# Shaping a nanobody against a putative dUTPase

The target is a putative deoxyuridine 5'-triphosphate nucleotidohydrolase (dUTPase) from the DPANN group of archaea.

Target sequence: MSVKNGNFVAGCIAQDINKDIQTQPCGFDLTLKEIYEITGAGTIGFLNKNLPEYKKIFDSNEAVQIFLKKGTYKIIFNEIVKIPKNCIGLVFPRSTLLRMGCEIHTAVWDAGYVGRGEALLNVFNEHGIYMEKNTRICQMILQEADNPLKTYNGNYQYSNM

Starting nanobody: EVQLLESGGGEVQPGGSLRLSCAASGFTFRFLAMSWYRQAPGKQREWVSTIYVSGSTEYAESVKGRFTISRDNAKNTLYLQMSSLRAEDTAVYYCAKGYMKDGVVYAGKGDIDYWGQGTLVTVKP

Co-folded model of the target and the binder:
Amino acid sequence: MSVKNGNFVAGCIAQDINKDIQTQPCGFDLTLKEIYEITGAGTIGFLNKNLPEYKKIFDSNEAVQIFLKKGTYKIIFNEIVKIPKNCIGLVFPRSTLLRMGCEIHTAVWDAGYVGRGEALLNVFNEHGIYMEKNTRICQMILQEADNPLKTYNGNYQYSNM
Amino acid sequence: EVQLLESGGGEVQPGGSLRLSCAASGFTFRFLAMSWYRQAPGKQREWVSTIYVSGSTEYAESVKGRFTISRDNAKNTLYLQMSSLRAEDTAVYYCAKGYMKDGVVYAGKGDIDYWGQGTLVTVKP
Repeated sequence: MSVKNGNFVAGCIAQDINKDIQTQPCGFDLTLKEIYEITGAGTIGFLNKNLPEYKKIFDSNEAVQIFLKKGTYKIIFNEIVKIPKNCIGLVFPRSTLLRMGCEIHTAVWDAGYVGRGEALLNVFNEHGIYMEKNTRICQMILQEADNPLKTYNGNYQYSNM
Repeated sequence: EVQLLESGGGEVQPGGSLRLSCAASGFTFRFLAMSWYRQAPGKQREWVSTIYVSGSTEYAESVKGRFTISRDNAKNTLYLQMSSLRAEDTAVYYCAKGYMKDGVVYAGKGDIDYWGQGTLVTVKP
């Protein structure tokens, strides 16, 4: 099992901002499209869930920069990702974002998932952070999976498209 | 009162260079993205370049590699260095100001809330 090179990952991506800049040796950078505040409680159970409410506070198609206070936000990426049926996706923050006292976190991107993904952004820096439209915020890698039991057909398939 | 006062326009030979300046006052210059637009005779006003609060820059394809936008936050001044000028660069050049609302900076064409008076650049045929 192997981690795929950046050209392979780039081949699984649509609606990127700049393919040359976003392609990394063994991954592909994902870019900021939208930011949401989380405005309510959610409920999660073994079988059932109710997502909290969200308020959009930034859209790269409408504005050029936002100042974010310390807090927790939902991010939507520009990129539409098609995870191959024999791979999973993993996402890590850019090191620059970590150096600014922030982190990005996603769930595992299951084999066969197609969609415009989401992430949790934590701003731990008490002084906040300025974020530009379409900035590169994290890197996706693809890892080969040894015979996945089934491909993704969950609630978020084709989400945010 | 918001003021944007362009200067530095003039007549130049093809291949020549000019530096435009825009003196800004009446708002906190360093917190906003600033842009240059231009309007050739008989044409619509078109975007040329934007400089963001971070210092990041974007350019229209027609000027990329020939024009350089910059800013001096201490002097509240926006600049456009133009080189390798061509006849099709003949236009009135406008300094343009976006705005900020709730910590979000807006600087798209529909978000320009103030325009300067313009400075004419003429590139001889």

The site on the target comprises strand residues Ile57, Phe58, Gln65, Ile66, Phe67, Tyr130 and Glu132, and loop residues Asn61 to Val64 and Lys133. The starting nanobody meets it through CDR2 and CDR3.

All structures and outcomes here are computed predictions, not measurements. Numbering is sequential along each chain, not by an antibody scheme. Below, residues belong to the binder unless marked as the target's. Each variant is built on and compared with the current lead, initially the starting nanobody.

## Variant 1

What do A107L and G108K do in CDR3? Ala107 rests against target Val64, while Gly108 has no lasting contact.

Result: Predicted binding is improved, and this becomes the current lead. Leu107 still meets target Val64, and Lys108 hydrogen-bonds to the backbone of target Asn61. Elsewhere, the Phe31 backbone bonds to target Gln65, and those of Val53 and Ser54 to target Glu132, though Val53's packing and Ser56's hydrogen bond are lost. Together, the mutations may seat the nanobody better.

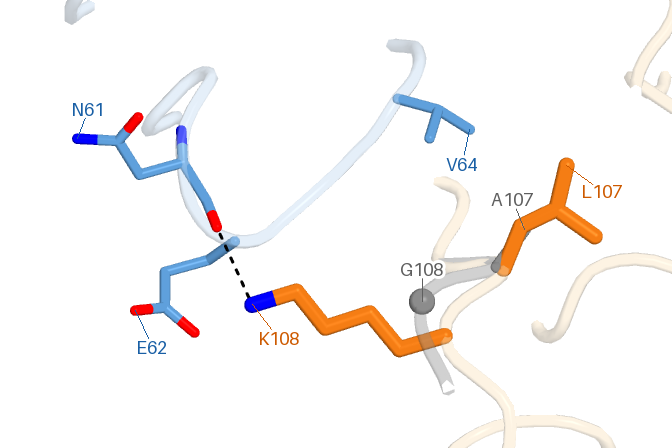
A107L and G108K, with old side chains gray, new ones orange, and target Asn61, Glu62 and Val64 blue. Each close-up shows one of several predicted models, with close polar atoms joined by dashes; the text follows the consensus of the predictions, so the two can differ.

## Variant 2

How does V53I fare in CDR2? Val53 contributes only a backbone hydrogen bond to target Glu132.

Result: It ranks better and takes over as the current lead. Ile53 keeps the bond and nestles against target Gln65, Tyr130 and Glu132, so its extra carbon probably fills space that valine leaves open.

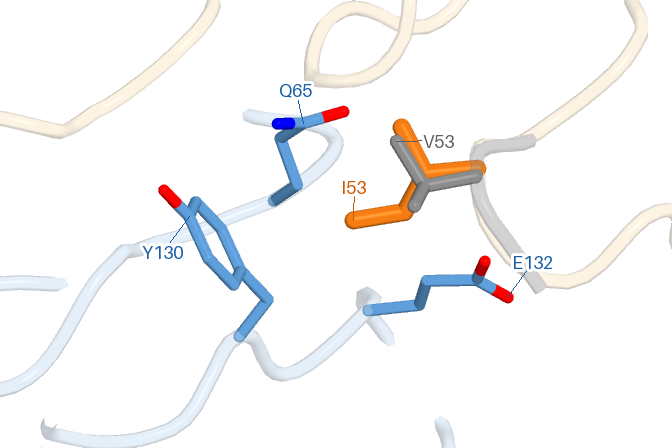
V53I beside target Gln65, Tyr130 and Glu132.

## Variant 3

What follows from G103N with Y106G? Gly103 pairs backbone to backbone with target Phe67, and Tyr106 lies against target Glu62 and Ala63.

Result: Predicted binding is reduced, so the lead stands. Asn103 retains the pairing and adds packing with target Phe67, but Gly106 only grazes target Ala63. Losing the ring may cost more than asparagine supplies.

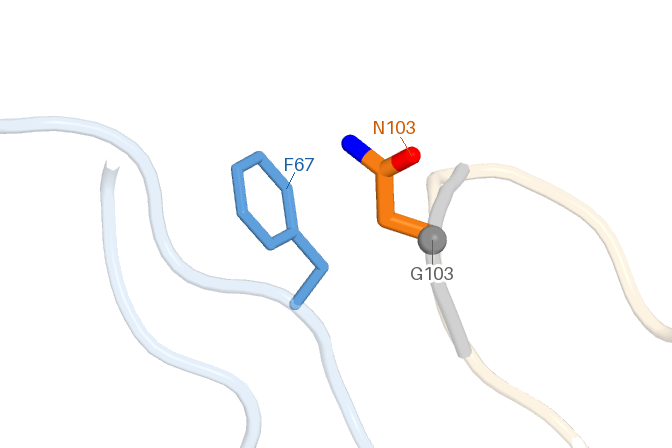
G103N beside target Phe67.

## Variant 4

What about S54T, G103L and V105I? Ser54 hydrogen-bonds to target Glu132, Gly103 pairs with target Phe67, and Val105 both pairs and packs with target Val64 and Gln65.

Result: The variant ranks far worse and is dropped. Those contacts survive, and packing even grows: Thr54 with target Glu132, Leu103 with target Phe67 and Lys69, and Lys108 with target Glu62. The contacts do not explain the decline.

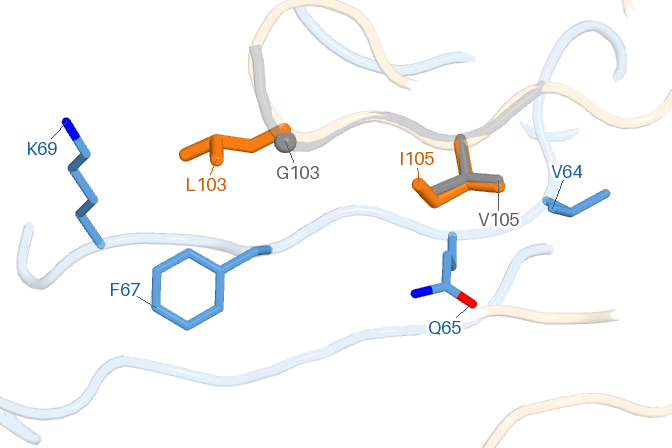
V105I and G103L near target Val64, Gln65, Phe67 and Lys69.

## Variant 5

How do I53R and G103F compare with the lead? Ile53 touches target Gln65, Tyr130 and Glu132, and Gly103 bonds to target Phe67.

Result: The pair is inferior by the score and is not kept. Phe103 adds packing with target Phe67, but Arg53 lets go of target Glu132. Also lost are Phe31's contact with target Tyr130 and Ala33's backbone bond to target Gln65. Arginine may be too long here, though its effect is not isolated.

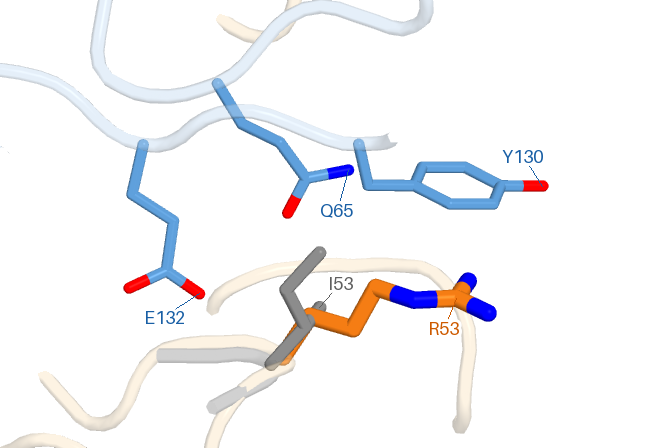
I53R beside target Gln65, Tyr130 and Glu132.

## Variant 6

What happens with L107S and K108G? Leu107 covers target Val64, and Lys108 bonds to the backbone of target Asn61.

Result: Predicted binding is greatly reduced, and the lead stays. Ser107 hardly reaches target Val64, the bond from position 108 disappears, and Val104 leaves target Phe58. The smaller residues probably loosen CDR3's hold on the target loop.

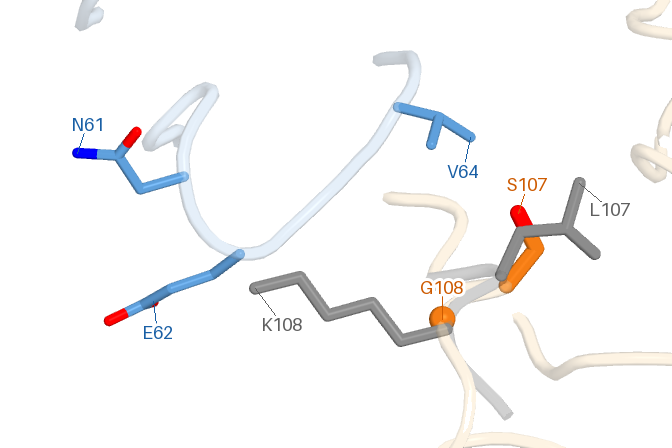
L107S and K108G near target Asn61, Glu62 and Val64.

## Variant 7

What is the effect of Y106I with L107R? Tyr106 lies on target Glu62 and Ala63, and Leu107 on target Val64.

Result: This variant ranks far worse and is discarded. It cannot be placed reliably on the target, so its contacts are unknown. Removing a ring while putting a charge beside a nonpolar residue is a plausible cause.

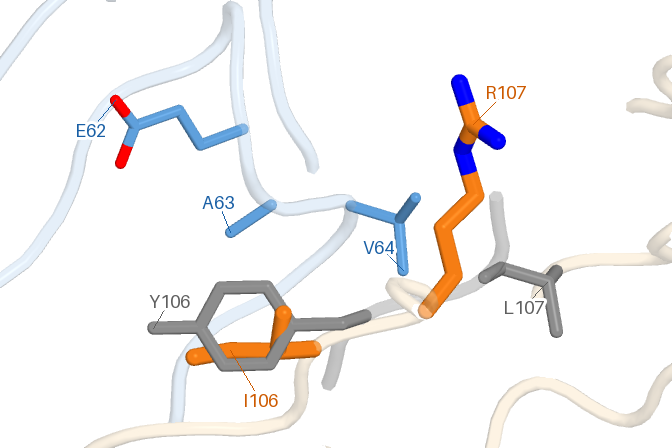
Y106I and L107R with target Glu62, Ala63 and Val64.

## Variant 8

How does V105I behave alongside L107S and K108G? Val105 engages target Val64 and Gln65, Leu107 meets target Val64, and Lys108 bonds to target Asn61.

Result: It is far inferior by the score, leaving the lead in place. No dependable binding arrangement emerges. L107S and K108G already cause a large drop in variant 6, so V105I's share is uncertain.

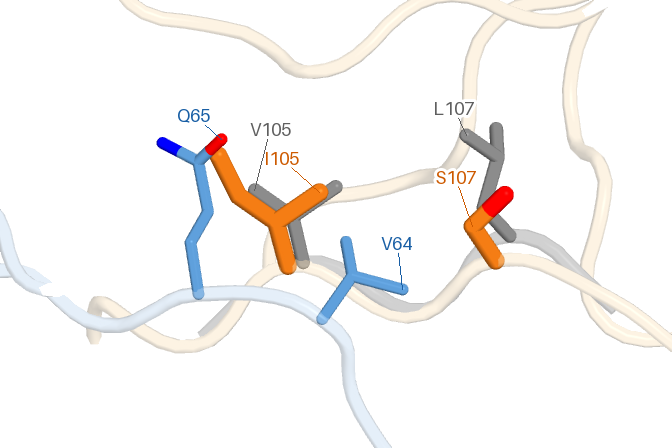
V105I and L107S with target Val64 and Gln65.

## Variant 9

What comes of I53V with K109E? Ile53 fits against target Gln65, Tyr130 and Glu132, while Lys109 has no consistent target partner.

Result: Predicted binding is reduced, and neither mutation is kept. Val53 retains only the backbone bond, Ala33 loses its bond to target Gln65, and Glu109 stays unengaged. Given variant 2, the shorter side chain at 53 is the likelier cause.

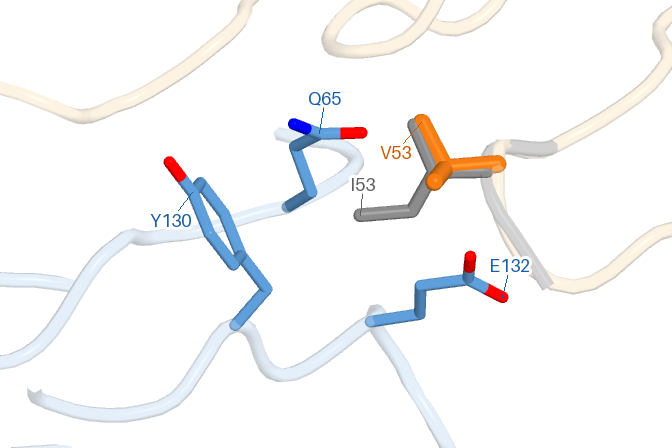
I53V beside target Gln65, Tyr130 and Glu132.

## Variant 10

What does Y52F do alone? Tyr52 sits against target Val64, Glu132 and Lys133.

Result: Predicted binding is essentially unchanged, and the lead keeps tyrosine. Phe52 makes the same contacts, suggesting that the ring does the work and the hydroxyl is dispensable.

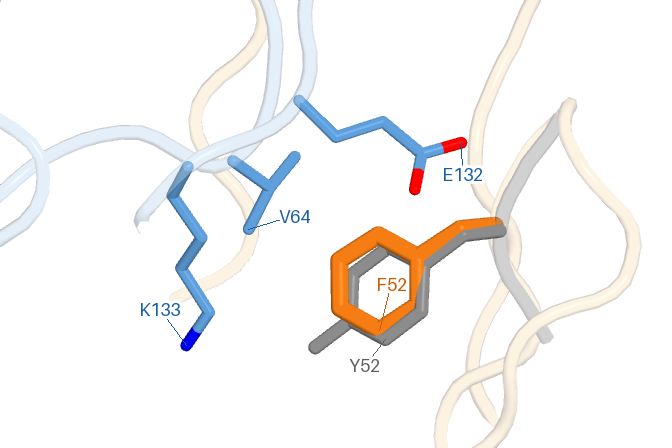
Y52F beside target Val64, Glu132 and Lys133.

## Variant 11

How do A33Y and S56I fare? Ala33, in CDR1, bonds through its backbone to target Gln65, and Ser56 just brushes target Glu132.

Result: The pair ranks far worse and is set aside. Tyr33 loses the bond, and Ile56 remains marginal. Met100 gains target Tyr130 and Leu107 pairs with the backbone of target Glu62, but Val104 and Lys108 release target Phe58 and Asn61, respectively. The added bulk may displace CDR3.

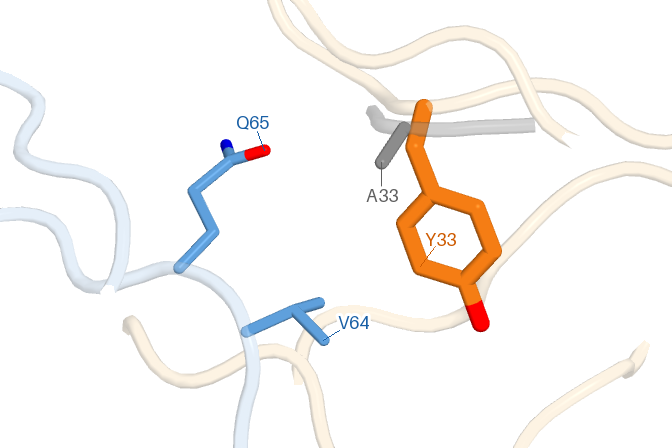
A33Y near target Val64 and Gln65.

## Variant 12

What does K109L do alone? Lys109 has no persistent contact with the target.

Result: The variant ranks about level with the lead and is not adopted. Leu109 finds no partner either, which probably explains why the swap matters so little.

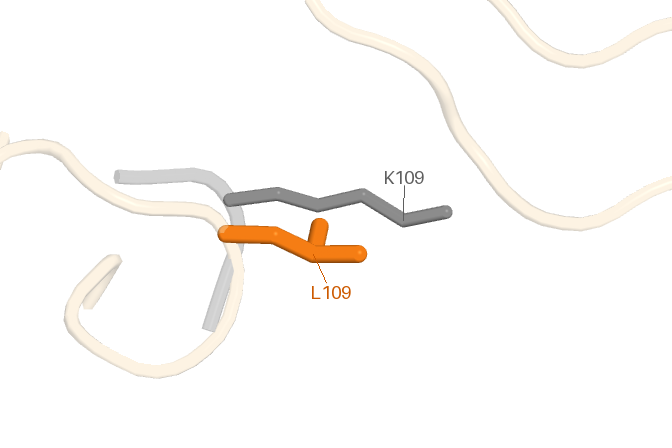
K109L, with no target residue near enough to draw.

## Variant 13

What about L32D, G103D and K108H? Leu32 skims target Gln65, Gly103 pairs with target Phe67, and Lys108 bonds to target Asn61.

Result: Predicted binding is reduced, so the lead holds. Asp32 stays peripheral and Asp103 adds packing with target Phe67, but His108 only brushes target Asn61 and Glu62, and Ala33 releases target Gln65. The lost hydrogen bonds may account for the decline.

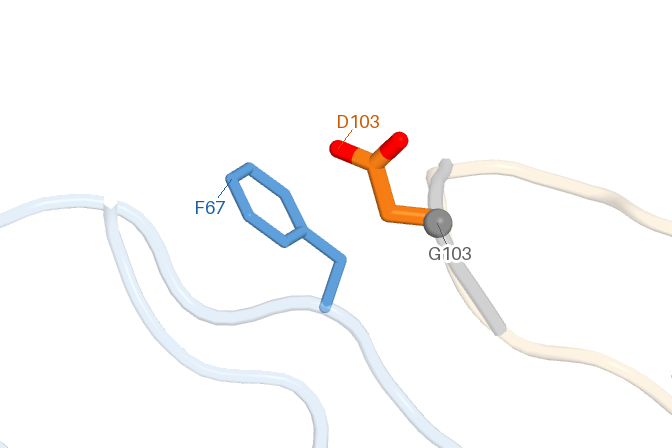
G103D beside target Phe67.

## Variant 14

What follows from L32S, S54H and G103F? Leu32 lightly touches target Gln65, Ser54 bonds to target Glu132 through backbone and side chain, and Gly103 pairs with target Phe67.

Result: Far inferior by the score, this variant is dropped. Its placement is too uncertain to read contacts. Rings at 54 and 103 might crowd closely bonded positions.

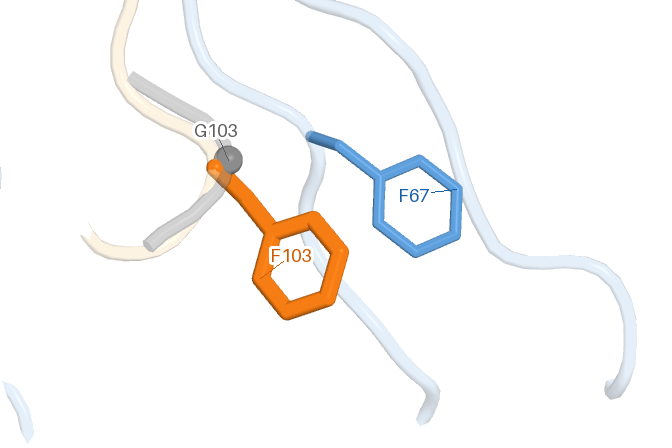
G103F with target Phe67.

## Variant 15

How do Y52F, Y99R and K109L act together? Tyr52 meets target Val64, Glu132 and Lys133, while Tyr99 and Lys109 lack stable target contacts.

Result: Predicted binding is improved, making this the current lead. Phe52 preserves the packing, and Arg99 and Leu109 remain unengaged, so contacts do not explain the gain. Since Y52F and K109L are each neutral alone, it may come from Y99R or from the combination.

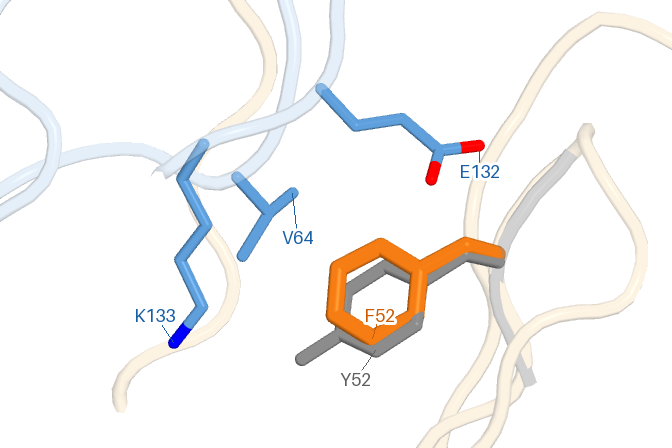
Y52F near target Val64, Glu132 and Lys133.

## Variant 16

What happens with L32K and V105A? Leu32 grazes target Gln65, and Val105 pairs and packs with target Val64 and Gln65.

Result: The variant ranks worse and is not kept. Lys32 remains marginal. Ala105 holds the backbone bonds but no longer packs against target Val64, a loss that may outweigh the packing Ile53 gains with target Glu132.

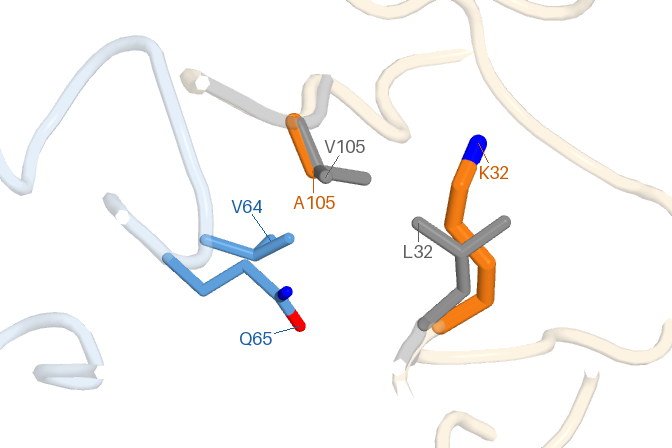
V105A and L32K near target Val64 and Gln65.

## What this target wants from a binder

The best design is variant 15, which ranks far better than the start and carries Y52F, V53I, Y99R, A107L, G108K and K109L.

Final nanobody: EVQLLESGGGEVQPGGSLRLSCAASGFTFRFLAMSWYRQAPGKQREWVSTIFISGSTEYAESVKGRFTISRDNAKNTLYLQMSSLRAEDTAVYYCAKGRMKDGVVYLKLGDIDYWGQGTLVTVKP

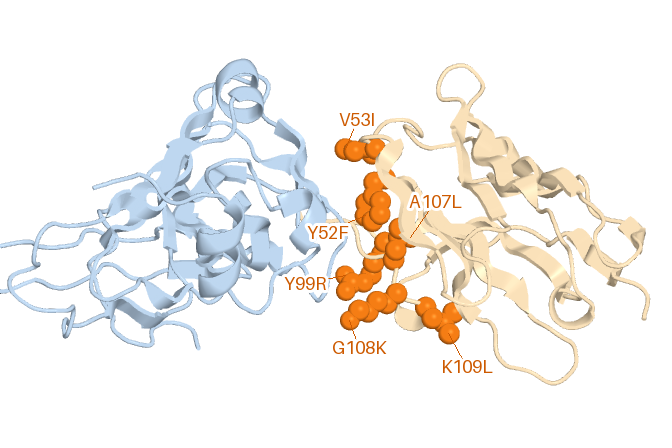
The final complex, with the target pale blue, the binder pale orange and side chains that differ from the start as orange spheres.

The predictions favor a CDR3 that pairs backbone to backbone with the target, through Gly103 at target Phe67 and Val105 at target Val64 and Gln65. Nonpolar and aromatic side chains support it: Val104 on target Phe58 and Ile66, Tyr106 on target Glu62 and Ala63, and Leu107 on target Val64. A long hydrogen-bond donor, Lys108, reaches target Asn61.

In CDR2, they favor an aromatic ring at 52 and isoleucine over valine at 53. The small, polar Ser54 bonds to target Glu132, and acidic Glu58 forms a salt bridge with target Lys133. In CDR1, the Phe31 and Ala33 backbones hold target Gln65.

The predictions disfavor variants that replace Gly103, alter 105 to 108 from these residues, or enlarge 33 or 54, although all that evidence comes from combined mutations. Extra packing does not guarantee better predicted binding, and residues outside the interface may still contribute.